# Fitting a nanobody to TusD

A tyrosine, the only aromatic residue in this site, sits on a strand of TusD, a sulfurtransferase complex subunit from Colwelliaceae. Beside it lie an arginine, a largely hydrophobic helix face and an exposed strand edge.

Target: MSVYTLVVTTPPHQNNTATALEFAQATLAAGHTINGIFFYRDGVLNASKLTAMPSDELQAISAFVKLNEDHQVPLHLCITAGEKRGLTDDQQTMNIHSAFTVSGLGEMVELSTNADKVIQL

Starting nanobody: QVQLQESGGGLVQPGGSLRLSCAASGDVSRILIRGWYRQSPGKQRELVATIDNDDDTDHVYSVKGRFTISRENAKNAWYLQMNSLKPEDTGVYYCHALVIGYSISWGQGTQVTVSS

Co-folded model of the target and the binder:
Amino acid sequence: MSVYTLVVTTPPHQNNTATALEFAQATLAAGHTINGIFFYRDGVLNASKLTAMPSDELQAISAFVKLNEDHQVPLHLCITAGEKRGLTDDQQTMNIHSAFTVSGLGEMVELSTNADKVIQL
Amino acid sequence: QVQLQESGGGLVQPGGSLRLSCAASGDVSRILIRGWYRQSPGKQRELVATIDNDDDTDHVYSVKGRFTISRENAKNAWYLQMNSLKPEDTGVYYCHALVIGYSISWGQGTQVTVSS
Repeated sequence: MSVYTLVVTTPPHQNNTATALEFAQATLAAGHTINGIFFYRDGVLNASKLTAMPSDELQAISAFVKLNEDHQVPLHLCITAGEKRGLTDDQQTMNIHSAFTVSGLGEMVELSTNADKVIQL
Repeated sequence: QVQLQESGGGLVQPGGSLRLSCAASGDVSRILIRGWYRQSPGKQRELVATIDNDDDTDHVYSVKGRFTISRENAKNAWYLQMNSLKPEDTGVYYCHALVIGYSISWGQGTQVTVSS
């Protein structure tokens, strides 16, 4: 039984994002906990309400939201990475799915302080 | 593993400046986030500043505009430039590193004292 922090750096259309979701699901199924998923660099695009994936492709955003809803896995979005990619500004989170919490790099550090392992996917 | 060593603490008058240094050794290629925590007398340890591998930074509100974190990749070192120091900044300053595959690494701390 271990506590994991996951760092997701890839956008919803990349194969590594599917790998990240598979790892998260397997980790929970094995009886471990995930104290948070931190979306970093291009990973912040997984929180965008504006992303439209074709129906025959992985619906990564919905899958991350389901982890939050079904397993109460916190979803943290890097504020700086979001701003650099036009998802957020200093005062607004208009384009961000409500299941995601906008957080700073300090939150990634705090999650990791309370975790046994930090896995970047 | 990563080993961290702080230096640069000391006694300084209010309004003065200090520069803290953190030297890292070991598996430094896996460091994701570098930063500084402090523990003031009678308070819990708090995050002061962080810097990532893209040189994006974050600072706690109380030090914003006065403290600047930076790094020197060739030396595996990062720094905290502390200007306009106040007595409230007194405490033990710890460097830290978030290392992929582990949780977090800490230094042993360096004392900063701001008083007349």

Numbering runs sequentially along each chain, without an antibody scheme. Every structure and outcome here comes from computational prediction, with no assay behind it.

Initially, the binder's CDR2 aspartates meet target Tyr40, Arg41 and Lys84. CDR1 and the framework cover the helix around target Val109, while CDR3 pairs with the backbone of target Val118. Each design mutates the current lead, beginning with this nanobody.

## Thr50 to Tyr

The binder bearing Thr50 to Tyr is predicted to stick less well than the starting design. This CDR2 threonine only grazes target Leu105, Gly106 and Val109. With tyrosine, no reliable pose emerges, perhaps because the ring lacks room.

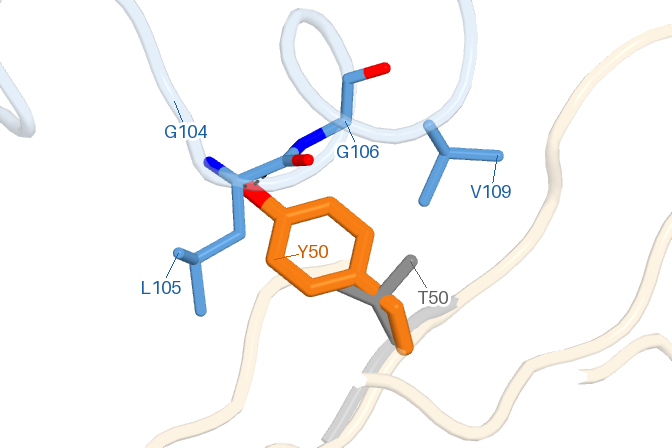
Thr50 to Tyr, with the old side chain gray, the new one orange, and target Gly104, Leu105, Gly106 and Val109 blue. Throughout, dashed lines are the polar contacts of just the one model drawn; only those that persist from model to model count as bonds in the text.

## Leu32 to Phe and Ser103 to Leu

Applied together, Leu32 to Phe and Ser103 to Leu are binding-neutral in the model. In CDR1, residue 32 trades target Val7 for Met108. In CDR3, Ser103 skims the target, and leucine finds no stable partner. Gains and losses elsewhere may cancel, and the lead stands.

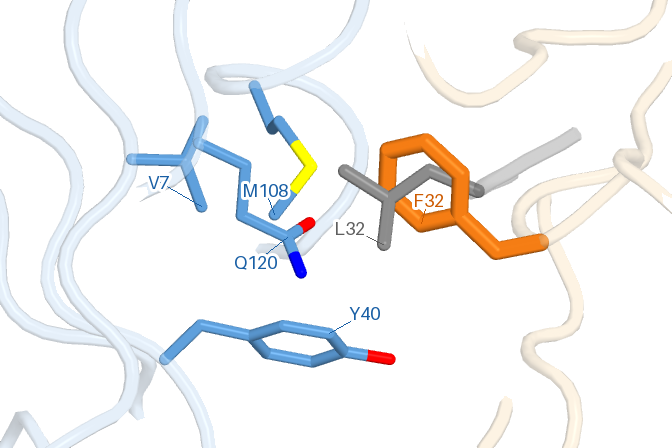
Leu32 to Phe near target Val7, Tyr40, Met108 and Gln120.

## Gly101 to Trp

The Gly101 to Trp variant may well bind as tightly as the current lead, by prediction. This CDR3 position keeps its backbone hydrogen bond to target Val118, and the indole adds packing on Ile119 without evident benefit. Glycine stays.

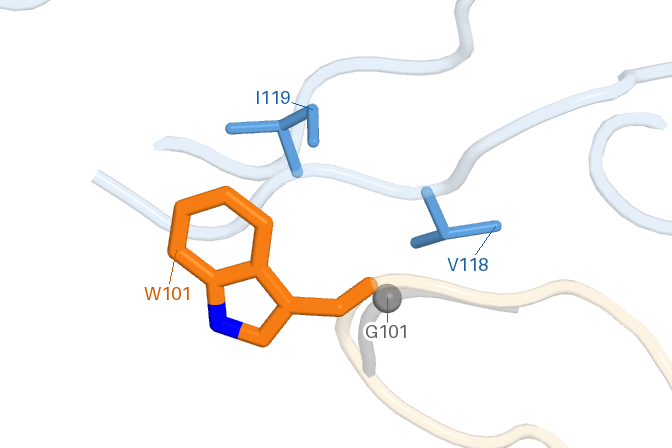
Gly101 to Trp beside target Val118 and Ile119.

## Thr50 to Asp and Asp56 to Tyr

Against the current lead, Thr50 to Asp with Asp56 to Tyr likely ties on predicted binding. In CDR2, Asp50 settles against target Leu105, while Tyr56 keeps the contact with target Thr80 but gives up the Lys84 salt bridge. Their separate effects are unknown, and neither is kept.

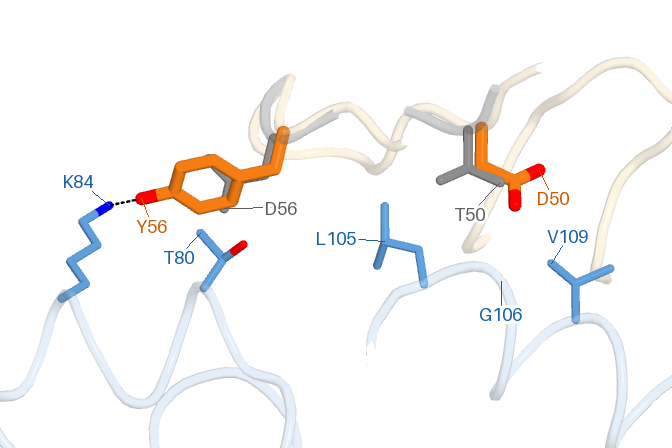
Asp56 to Tyr and Thr50 to Asp near target Thr80, Lys84 and Leu105.

## Asp52 to Val

Predicted affinity for the Asp52 to Val variant falls steeply. The CDR2 aspartate hydrogen-bonds to target Tyr40 and lies against both it and Leu105. Valine's side chain cannot make that bond, which may be why the model finds no convincing pose.

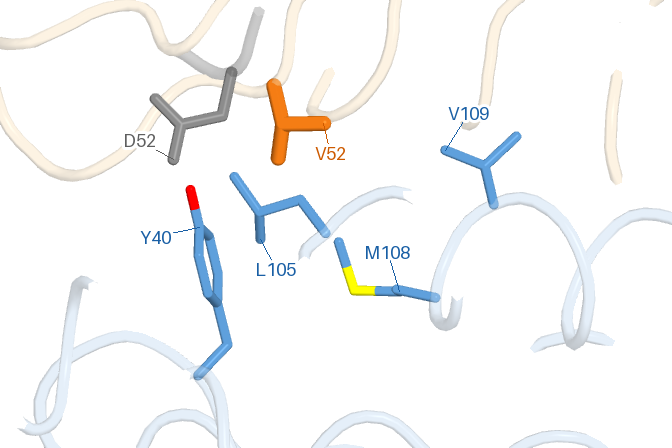
Asp52 to Val near target Tyr40 and Leu105.

## Ile33 to Ala

The computed effect of Ile33 to Ala on binding is strongly positive. The CDR1 isoleucine presses on target Leu105, Met108 and Val109, whereas alanine just brushes the latter two. Binder Leu32 now reaches Met108, Leu47 reaches Val109, and Thr50 meets Leu105. The isoleucine was probably holding its neighbors off the helix. This becomes the current lead.

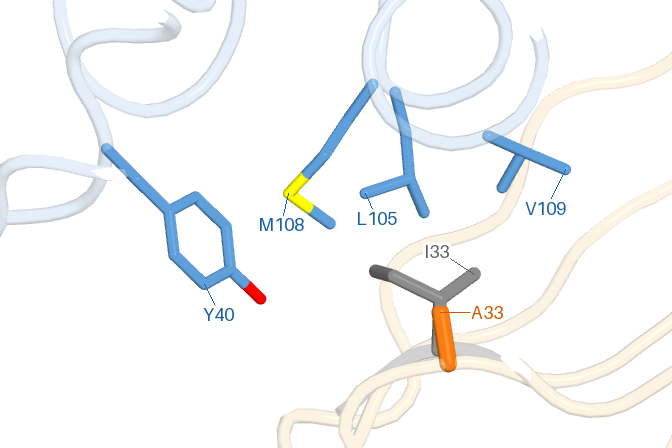
Ile33 to Ala facing target Leu105, Met108 and Val109.

## His96 to Phe

The binder bearing His96 to Phe is predicted to hold the target better than the current lead. Both rings, at the base of CDR3, rest on target Val109. A nonpolar ring plausibly suits that valine better than a polar imidazole does. The mutation is carried forward.

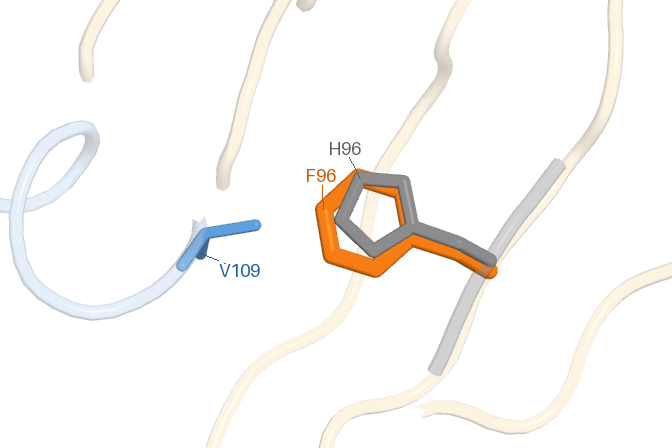
His96 to Phe against target Val109.

## Asn53 to Arg and Ile100 to Arg

Applied to the current lead, Asn53 to Arg with Ile100 to Arg heavily disfavors predicted binding. Asn53 in CDR2 lightly touches target Tyr40 and Arg41, and Ile100 in CDR3 leans on target Gln120. The variant has no dependable pose. Repulsion from Arg41 is conceivable, but either mutation could be responsible.

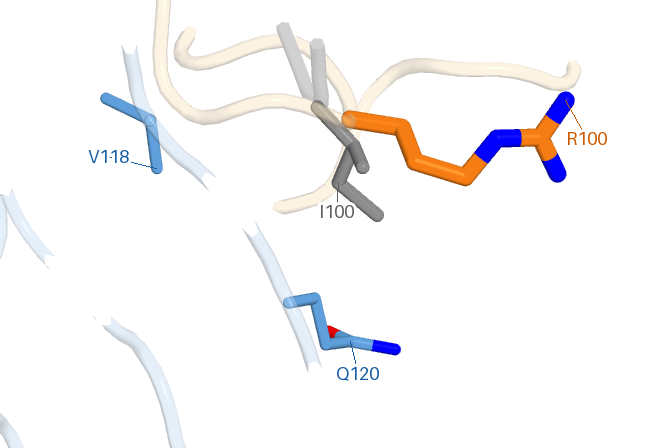
Ile100 to Arg, laid onto the earlier design's pose, near target Val118 and Gln120.

## Tyr102 to Phe

Taken alone, Tyr102 to Phe is expected to bind less tightly than the current lead. Its CDR3 backbone bond to target Val118 survives, although binder Leu98 slips off target Val109. The contacts do not show why the hydroxyl should matter.

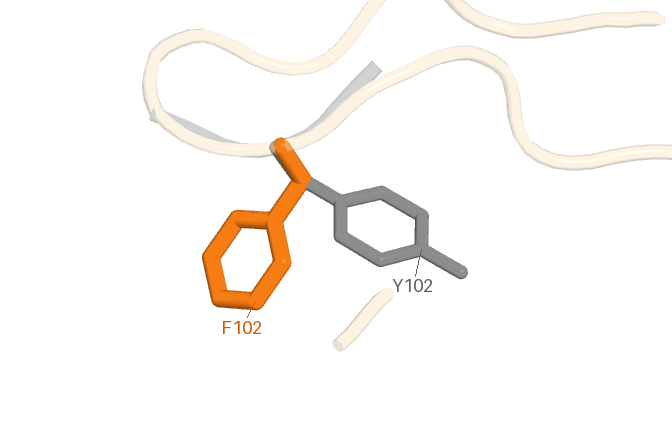
Tyr102 to Phe, with no target residue close enough to draw.

## Thr50 to Tyr, with Ala33 and Phe96

Against the current lead, Thr50 to Tyr likely loses by a wide margin on predicted binding. Threonine now contacts target Leu105 and Val109, but tyrosine keeps only Leu105. Binder Leu32 leaves target Val7 and Met108, and framework Tyr37 loses a hydrogen bond to target Thr113. The ring seems to push the binder out of position.

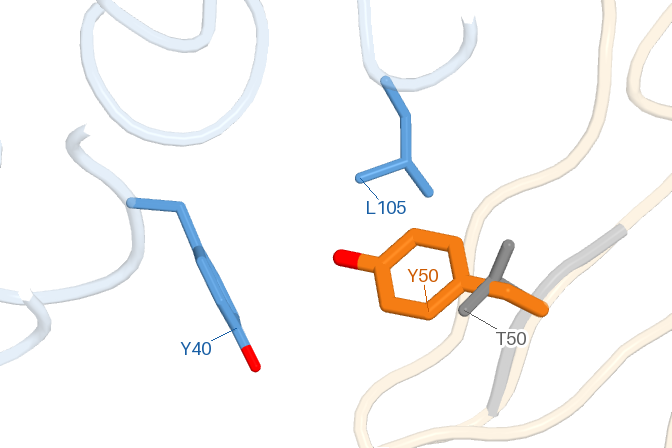
Thr50 to Tyr near target Tyr40 and Leu105, with the old binder laid onto the new pose.

## Ala33 to Val

Predicted affinity for the Ala33 to Val variant drops sharply. Alanine grazes target Met108, and valine only skims Leu105, Met108 and Val109. Meanwhile binder Leu47 loses target Val109, and Tyr37 and Asp58 lose hydrogen bonds. Like isoleucine, this branched side chain appears too bulky.

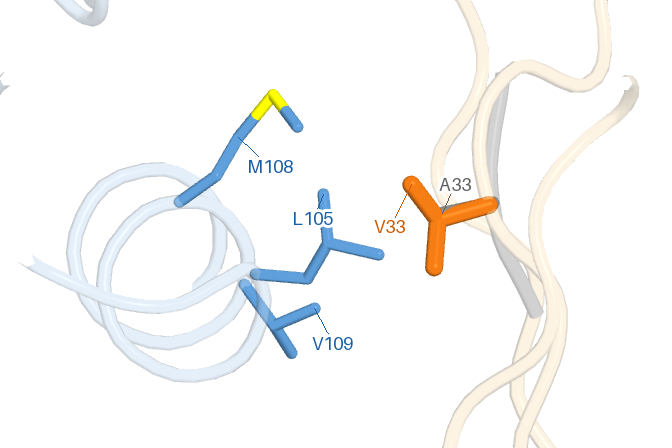
Ala33 to Val facing target Leu105, Met108 and Val109.

## Asp52 to Glu and Asn53 to Asp

The modelled effect of Asp52 to Glu with Asn53 to Asp on binding is strongly negative. Glu52 forms a salt bridge with target Lys84 but loses the Tyr40 hydrogen bond and Leu105 contact. Asp53 gains a backbone hydrogen bond with target Arg41. Several helix contacts shift too, and the blame cannot be divided between the mutations.

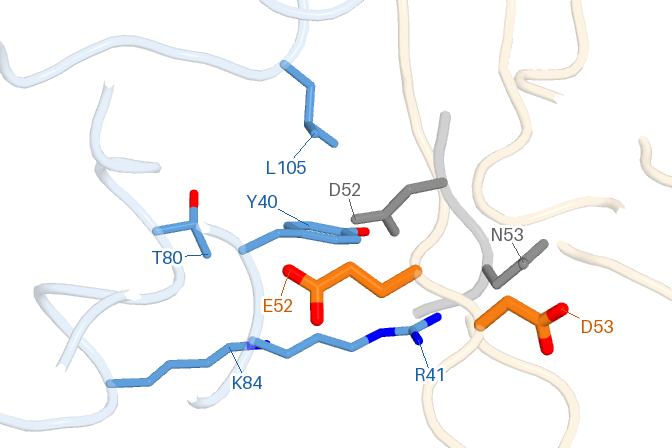
Asp52 to Glu and Asn53 to Asp near target Tyr40, Arg41 and Lys84.

## Thr50 to Gln

The binder bearing Thr50 to Gln is predicted to stick far less well than the current lead. Threonine's fit against target Leu105 and Val109 gives way to an uncertain pose, suggesting that even a flexible side chain can be too long here.

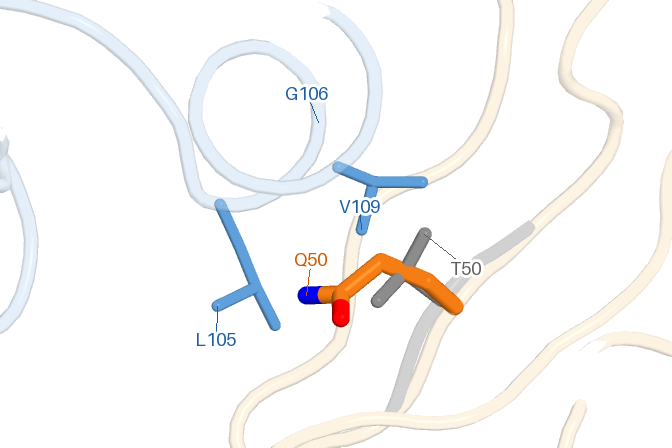
Thr50 to Gln, laid onto the earlier design's pose, near target Leu105, Gly106 and Val109.

## Leu98 to Val and Ile104 to Val

Applied together in CDR3, Leu98 to Val and Ile104 to Val favor predicted binding. Val98 releases target Met108 but keeps Val109, Ser112 and Val118, while Val104 retains Ser112 and Thr113. Binder Tyr37 exchanges its hydrogen bond to Thr113 for packing, and framework Trp106 joins it there. Smaller side chains may let the framework approach, though neither mutation can be credited alone. Both enter the lead.

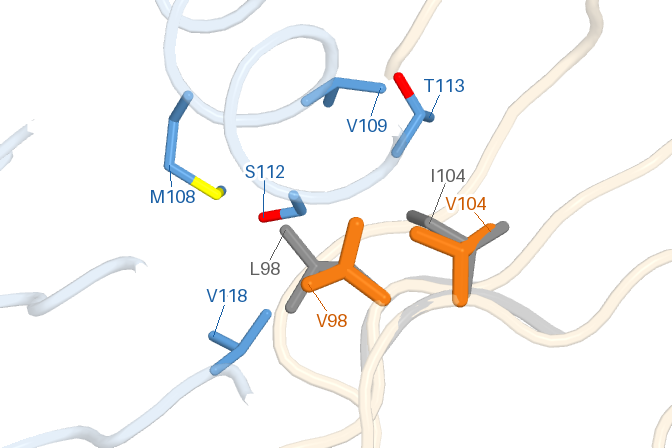
Leu98 to Val and Ile104 to Val near target Val109, Ser112, Thr113 and Val118.

## Asp52 to Glu

Taken alone, Asp52 to Glu is expected to bind much less tightly than the current lead. Glutamate keeps the hydrogen bond to target Tyr40 and adds a salt bridge to Arg41. However, binder Tyr37, Leu47 and Asp58 lose their holds on target Glu110, Val109 and Gly106, respectively. The extra methylene probably displaces the binder from the helix.

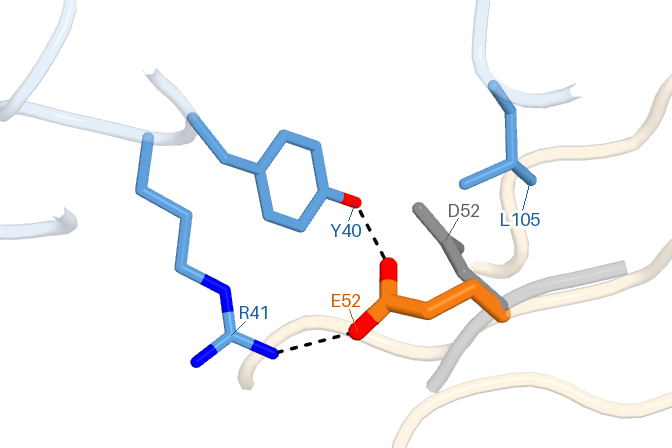
Asp52 to Glu near target Tyr40, Arg41 and Leu105.

## Thr50 to Arg

Against the current lead, Thr50 to Arg likely loses heavily on predicted binding. Arginine reaches target Tyr40 for a hydrogen bond but abandons Leu105 and Val109, and binder Leu47 comes away from target Gly106 and Val109. Crowding is again a plausible cause.

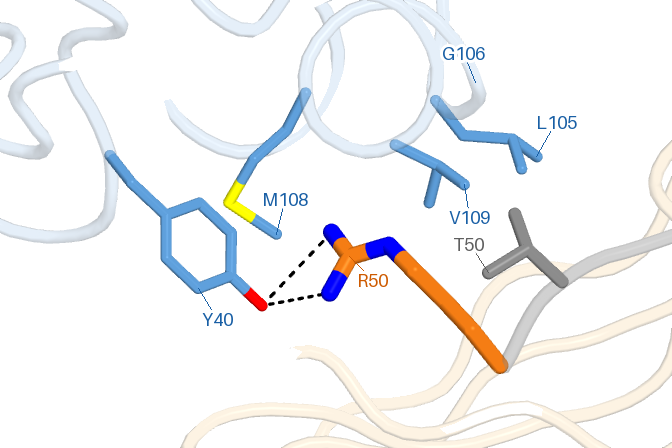
Thr50 to Arg near target Tyr40, Leu105, Gly106 and Val109.

## Asp56 to His and Tyr102 to Phe

Predicted affinity for Asp56 to His with Tyr102 to Phe stays about level. His56 replaces the salt bridge to target Lys84 with packing on Thr80, and Phe102 keeps its backbone bond to target Val118. Histidine might offset the cost seen earlier for Phe102, but the background has also changed. Neither is kept.

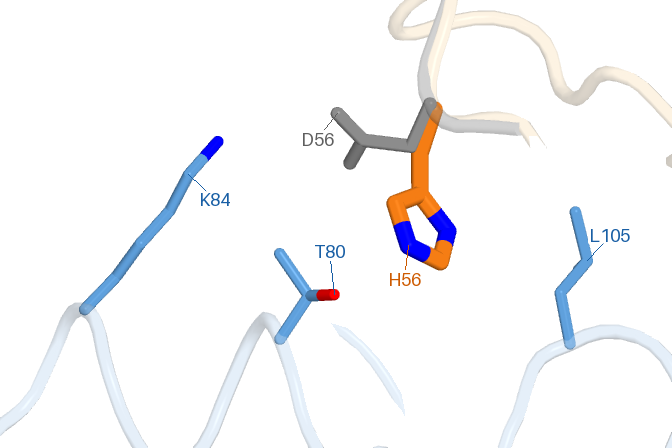
Asp56 to His near target Thr80, Lys84 and Leu105.

## What this target wants

The best design carries Ile33 to Ala, His96 to Phe, Leu98 to Val and Ile104 to Val. Its modelled interface is confident, and it is predicted to bind far better than the start.

Final nanobody: QVQLQESGGGLVQPGGSLRLSCAASGDVSRILARGWYRQSPGKQRELVATIDNDDDTDHVYSVKGRFTISRENAKNAWYLQMNSLKPEDTGVYYCFAVVIGYSVSWGQGTQVTVSS

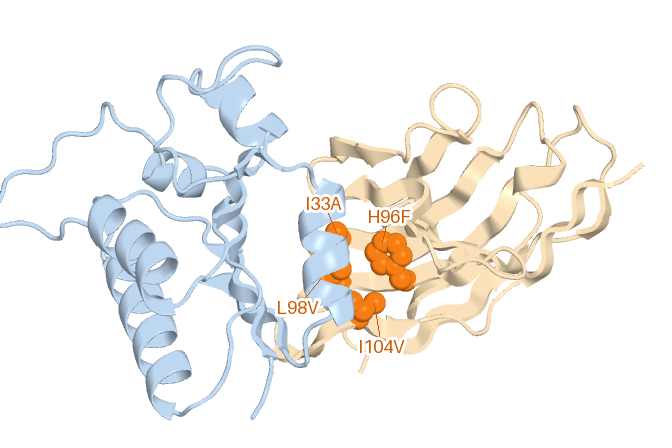
The final complex, with the target pale blue, the binder pale orange and the mutated side chains as orange spheres.

The predictions favor a close, uncrowded fit over the target helix from Leu105 to Thr113. That means alanine at binder position 33, a compact residue like threonine at 50, phenylalanine at 96, and the valine pair at 98 and 104. Binder Leu32, Tyr37, Leu47 and Trp106 complete this surface.

On either side, the models favor binder Asp52 for target Tyr40 and retain Asp54 against target Arg41, while the backbone of binder residues 101 and 102 pairs with target Val118. Tyrosine is the safer choice at 102. Position 101 accepts tryptophan, and the Asp56 salt bridge appears replaceable, at least in paired mutations.

The predictions argue against bulk at binder position 33, long or aromatic side chains at 50, valine or glutamate at 52, and paired arginines at 53 and 100. Here, a new polar contact does not appear to repay lost packing on the helix.